# Substitutions in a minibinder against YbjQ

The target is the UPF0145 protein YbjQ from Salmonella enteritidis PT4.

Target sequence: MQFSTTPTLEGQSIVEYCGVVTGEAILGANIFRDFFAGIRDIVGGRSGAYEKELRKAREIAFQELGEQAKALGADAVVGIDIDYETVGKDGSMLMVSVSGTAVKTRR

Starting binder sequence: MSKEEMVAAFKRNGINVSLDQVNRILNVISAEYLSGLLEAADTSEKPRTKMKIVRFLRRIVAYVEAQ

Predicted complex (target, then binder):
């Protein structure tokens, strides 16, 4: 499954719009609070544990996106948007959400 | 949050689950994490954000049903 943030793919024509596909993953409150409370005084720094969990969350979101696109018979997902949003009481959790248009292409 | 309260919280957000399904979810994620997700869905004021949280919850339910 090919993923792109662009609305088109160089060298390929979109021949079918299969539908909108999405994926979400939400990081738990403990990890999110530790990241903002523990390192906010260290400008520009990142915890290795937080970065691994954020990468896992993006992977989970994109896996769902790809599974939905595959179920629709698509070759690619174009126009992908990636959002990061705090959710839950006091913004204690971080949601990664992705969306895009599943398409069939022809070279 | 008790398991019965979790069932009610799912239902408030348009997801019908049984106690057995909640038990199966709790085999793969913690009760604290699931409670946090359900509270996030309940307290979200933005309809689009709430919809995304509910979609994630539905995926968790679908995952345990496929096992």
């Amino acid at each position: 499954m090919q993923f792109s943030t662009t609305p088109t793919l160089e060298g390929q024509s979109i021949v079918e719009y299969c539908g909108v596909v999405t994926g979400e993953a939400i990081l738990g409150a403990n990890i999110f609070r530790d990241f903002f409370a523990g390192i906010r005084d260290i400008v520009g720094g990142r915890s290795g544990a937080y970065e691994k969990e954020l990468r896992k969350a993006r992977e989970i979101a994109f896996q769902e996106l790809g599974e939905q696109a595959k179920a629709l018979g698509a070759d690619a997902v174009v126009g992908i948007d990636i959002d990061y949003e705090t959710v839950g009481k006091d913004g204690s959790m971080l949601m990664v959400s992705v969306s895009g248009t599943a398409v069939k292409t022809r070279r | 949050m008790s398991k019965e309260e979790m069932v009610a919280a799912f239902k408030r957000n348009g997801i019908n689950v049984s106690l057995d399904q909640v038990n199966r979810i709790l085999n793969v994620i913690s009760a604290e994490y699931l409670s946090g997700l359900l509270e996030a869905a309940d307290t979200s004021e933005k309809p689009r954000t709430k919809m995304k949280i509910v979609r994630f919850l539905r995926r968790i339910v679908a995952y345990v049903e496929a096992q």

All structures and binding outcomes here are computed predictions; none has been measured.

## Helix 4 and the target's strands

Candidate 1 applies I53L/F56H/R59K to the starting design, the initial reference. In binder helix 4, Ile53 rests on target Ile26, Val87 and Met95, while Phe56 covers target Glu24, Ala25 and Ile26. Binder Arg59 forms a salt bridge with target Glu64 and a hydrogen bond to the Ile60 backbone. Predicted binding is reduced. No reliable pose emerges, so the cause cannot be traced to any one substitution.

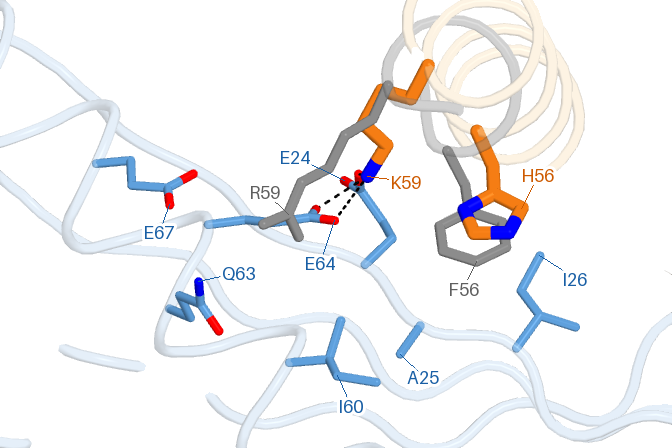
R59K and F56H near target Glu24, Ile26, Ile60 and Glu64, with old side chains gray, new ones orange and target residues blue. These views use one predicted model apiece and draw its polar contacts as dashes; the text goes by what most predictions agree on, which may be fewer bonds.

Candidate 2 is K11R/N16P/F56T. Binder Lys11 and Asn16 have no consistent target partner, whereas Phe56 lies over target Glu24 to Ile26. Predicted affinity is much lower, and the starting design remains the reference. The binder's placement is uncertain. Threonine may be too small to replace the ring, though proline could also distort the binder's loop.

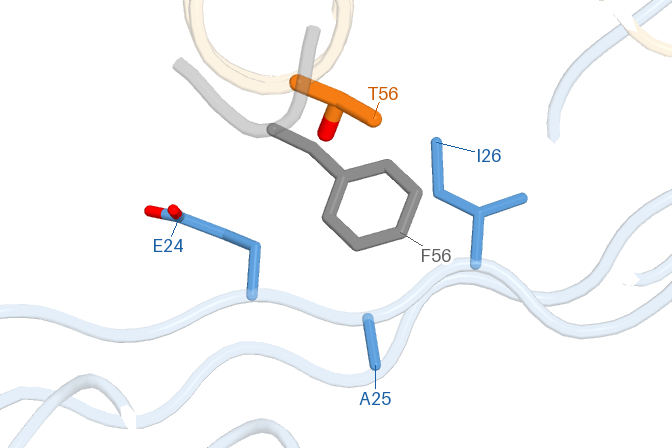
F56T beside target Glu24, Ala25 and Ile26.

Candidate 3 carries K52R/A62R, both in helix 4. Binder Lys52 lies against target Glu24, Met95 and Ser97, pairing with Asp83 and hydrogen-bonding to Ser97; binder Ala62 makes no lasting contact. Predicted binding is improved, and this becomes the reference. Arg52 keeps the lysine's partners and adds a salt bridge to target Glu85, while Arg62 pairs with target Glu64. Binder Arg59 gains a hydrogen bond to target Gln63, though binder Tyr33 and Leu37 lose target Met93. Arginine's long reach and broad charged tip probably suit these acidic patches, but either substitution could supply the gain.

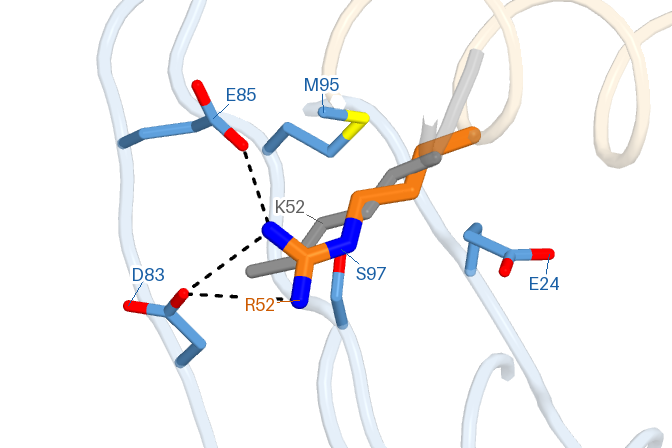
K52R among target Glu24, Asp83, Glu85, Met95 and Ser97.

## Nonpolar contacts at target Phe35 and Ile26

Candidate 4 introduces V28E/L37F. Binder Val28, in helix 2, touches target Phe35, and binder Leu37, in helix 3, touches target Ile26. Predicted affinity falls far below that of the reference. The new contacts cannot be assigned with confidence; a charge beside an aromatic ring, or excess bulk against the strand, could be responsible.

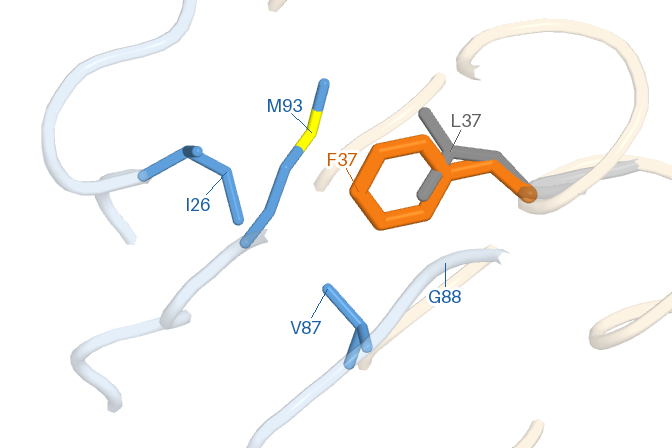
L37F near target Ile26, Val87, Gly88 and Met93, with the old binder superposed on the new pose.

Candidate 5 combines G36W/Y63L. Binder Gly36, in helix 3, only grazes target Met93, and binder Tyr63, in helix 4, leans on target Phe35. Predicted binding is reduced, so neither is kept. Trp36 now sits against target Met93, and Leu63 reaches target Phe35 and Phe36. Further packing appears elsewhere, while binder Arg55 loses a hydrogen bond to target Thr22. These mostly added contacts do not readily explain the decline.

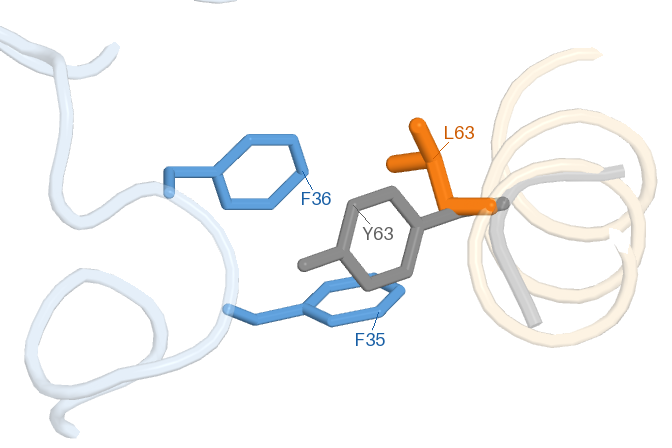
Y63L beside target Phe35 and Phe36.

## The charged and aromatic face of helix 4

Candidate 6 is R52K/R59K. Binder Arg52 bridges target Asp83 and Glu85, and binder Arg59 engages target Phe36, Ile60, Gln63 and Glu64. The result is a large drop in predicted affinity, with no dependable pose. Since charge is conserved, arginine's shape and hydrogen bonding probably matter at one or both positions.

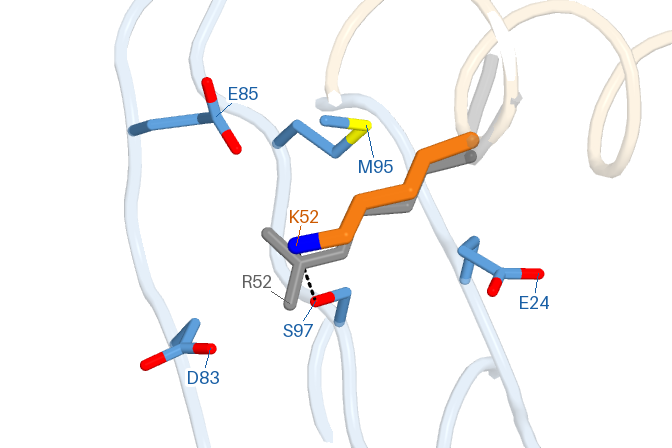
R52K among target Glu24, Asp83, Glu85, Met95 and Ser97.

Candidate 7 makes I53L/F56H, at binder residues that share target Ile26 and also touch Val87 and Met95, or Glu24 and Ala25, respectively. Predicted binding is sharply reduced, and candidate 3 stays the reference. The pose is unresolved, but the pair is evidently unfavorable even with binder Arg59 intact. Leucine's different branching or histidine's smaller, more polar ring may fit this surface poorly.

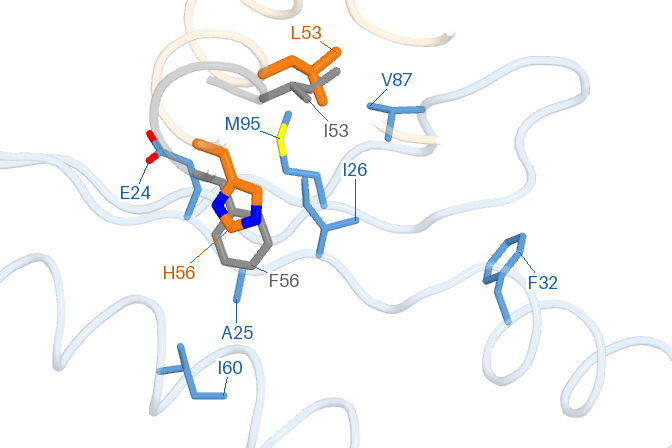
F56H and I53L near target Glu24, Ala25, Ile26, Val87 and Met95.

Candidate 8 brings V28Y/R62Y. Binder Val28 contacts target Phe35, and binder Arg62 pairs with target Glu64. Predicted affinity is lower, and both substitutions are dropped. Tyr28 still meets target Phe35, but Tyr62 finds no stable partner. Binder Arg59 loses its hydrogen bonds to target Ile60 and Gln63 and picks up a salt bridge with Glu67. Disruption of this polar network may outweigh the extra packing gained by binder Tyr33, although a cost from Tyr28 is also possible.

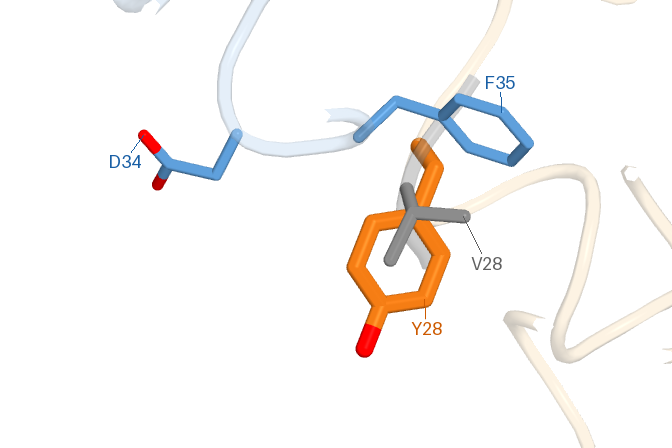
V28Y beside target Asp34 and Phe35.

## Helix 3 and its neighbors

Candidate 9 has the single substitution T43I, at a helix 3 threonine with no regular target contact. Predicted binding is slightly improved, making this the reference. Ile43 settles against Gly88 and Lys89 in a target loop. Binder Tyr33 and Leu37 regain target Met93, while binder Arg52 loses its hydrogen bond to target Ser97 in this model. The larger nonpolar side chain likely extends the interface at its edge.

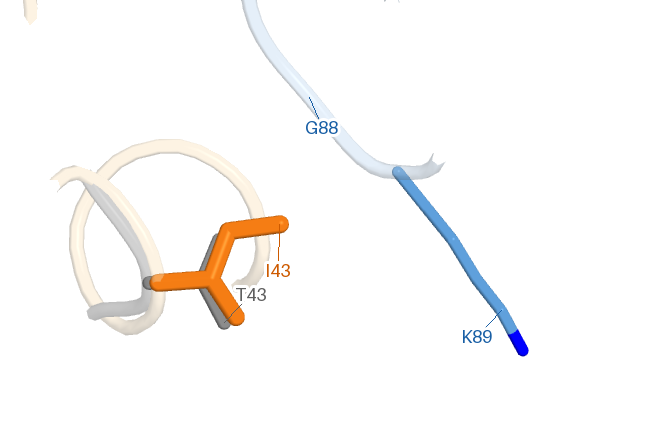
T43I next to target Gly88 and Lys89.

Candidate 10 adds A41V/F56Y. Binder Ala41, in helix 3, has no persistent target contact; binder Phe56 touches target Glu24, Ala25, Ile26 and Phe36. Predicted affinity edges higher, and both substitutions enter the reference. Val41 likewise stays unengaged, and Tyr56 keeps the strand contacts but not target Phe36. Tyrosine appears to preserve the useful flat ring, yet the contacts do not account for the small gain.

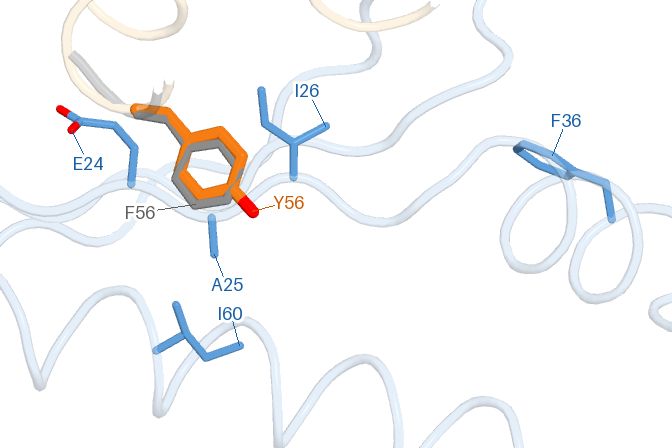
F56Y with target Glu24, Ala25, Ile26, Phe36 and Ile60.

Candidate 11 is Y33M/R48K. Binder Tyr33, in helix 3, hydrogen-bonds to the backbone of target Ile26 and lies on Gly28 and Met93. Binder Arg48, in helix 4, pairs with target Asp83. Predicted binding is greatly reduced, so the reference stands. Met33 only brushes the tyrosine's site, Lys48 loses the salt bridge, and the binder shifts, separating its Ile53 from target Ile26. Methionine lacks tyrosine's hydroxyl and lysine is shorter than arginine, so either change may remove an anchor.

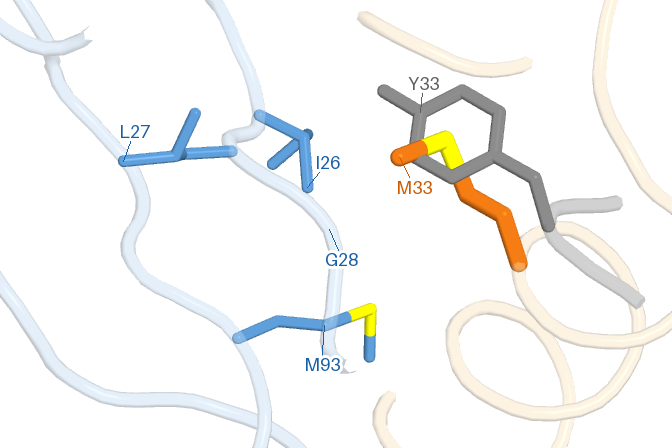
Y33M near target Ile26, Leu27, Gly28 and Met93.

## The binder's periphery and central contacts

Candidate 12 carries I29E/D42E/M51R, in a binder loop, helix 3 and helix 4 respectively. None of the old residues consistently touches the target. Predicted affinity is higher, and this candidate becomes the reference. The new residues form no lasting target contacts either, leaving the gain unexplained by the interface. Replacing nonpolar side chains with charged ones might favor the binder's own fold.

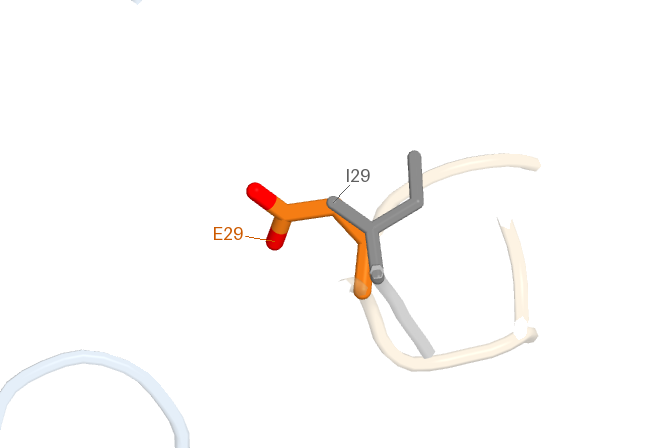
I29E, with no target residue near enough to be drawn.

Candidate 13 introduces Y56I/R62H. Binder Tyr56 covers target Glu24 to Ile26, and binder Arg62 pairs with target Glu64. Predicted binding is strongly reduced, and neither substitution is retained. Without a trustworthy pose the reasons are tentative: isoleucine lacks a flat ring, and the shorter, mostly neutral histidine is a poor partner for glutamate.

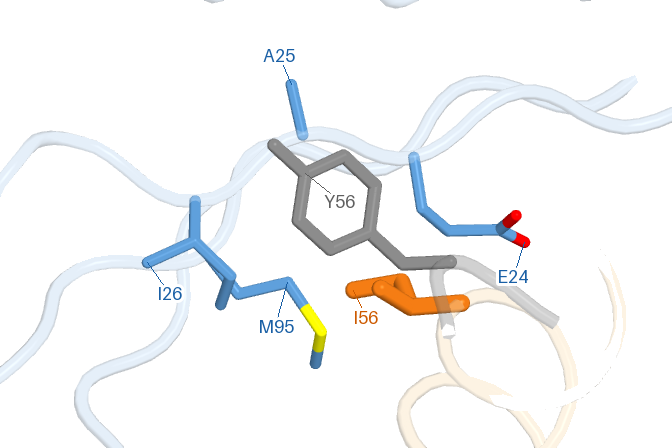
Y56I beside target Glu24, Ala25, Ile26 and Met95.

Candidate 14 combines E32D/I43Q/R52W. Binder Glu32, in helix 3, pairs with target Arg33, and binder Ile43 rests on target Gly88 and Lys89. Binder Arg52 bridges target Asp83 and Glu85 and again hydrogen-bonds to Ser97. Predicted affinity is far lower, and the model cannot place the binder reliably. Tryptophan's inability to form salt bridges is a plausible cause, though the shorter Asp32 and polar Gln43 may contribute.

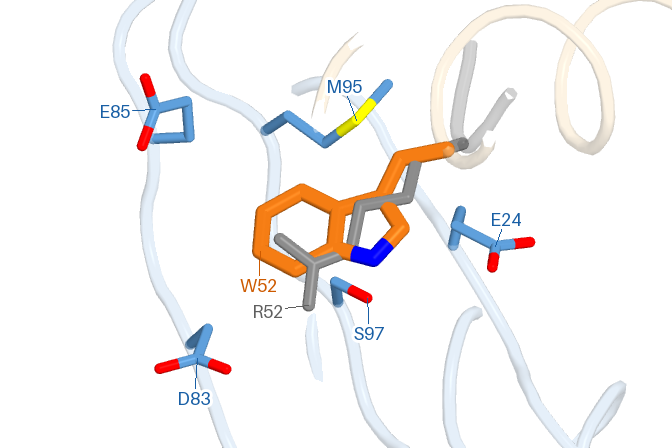
R52W among target Glu24, Asp83, Glu85, Met95 and Ser97.

## What YbjQ wants from a binder

Candidate 12 is the best design overall, with much higher predicted affinity than the start. It carries I29E/A41V/D42E/T43I/M51R/K52R/F56Y/A62R.

Final binder sequence: MSKEEMVAAFKRNGINVSLDQVNRILNVESAEYLSGLLEAVEISEKPRTKRRIVRYLRRIVRYVEAQ

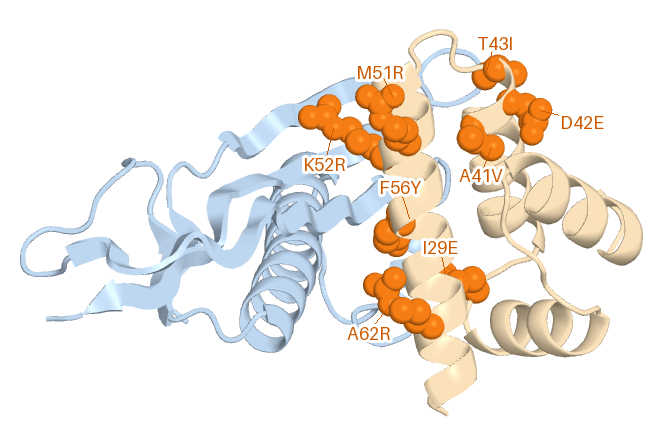
The final complex, with the target pale blue, the binder pale orange and side chains that differ from the start as orange spheres.

The predictions favor an arginine-rich helix 4 facing the target's acidic residues. Binder Arg48 and Arg52 meet target Asp83, with Arg52 and the hydrogen-bonding Thr49 also engaging target Glu85. Binder Arg55 meets target Glu24, and binder Arg59 and Arg62 meet target Glu64.

Around target Ile26, they favor nonpolar packing from binder Leu37 and Ile53, phenylalanine or tyrosine at 56, and a tyrosine at 33 that can hydrogen-bond to the target backbone. At the edges, binder Glu32 complements target Arg33, and binder Ile43 against the target loop gives a slight predicted gain, the only one isolated to a single substitution.

The predictions disfavor designs that replace the interface arginines, even with lysine, that put histidine, threonine or isoleucine at 56, or that give up Tyr33. Designs with bulkier residues at 36 or 37, or with Val28 replaced, also fare worse. Each of these warnings rests on combined substitutions, so blame at any one position remains an inference.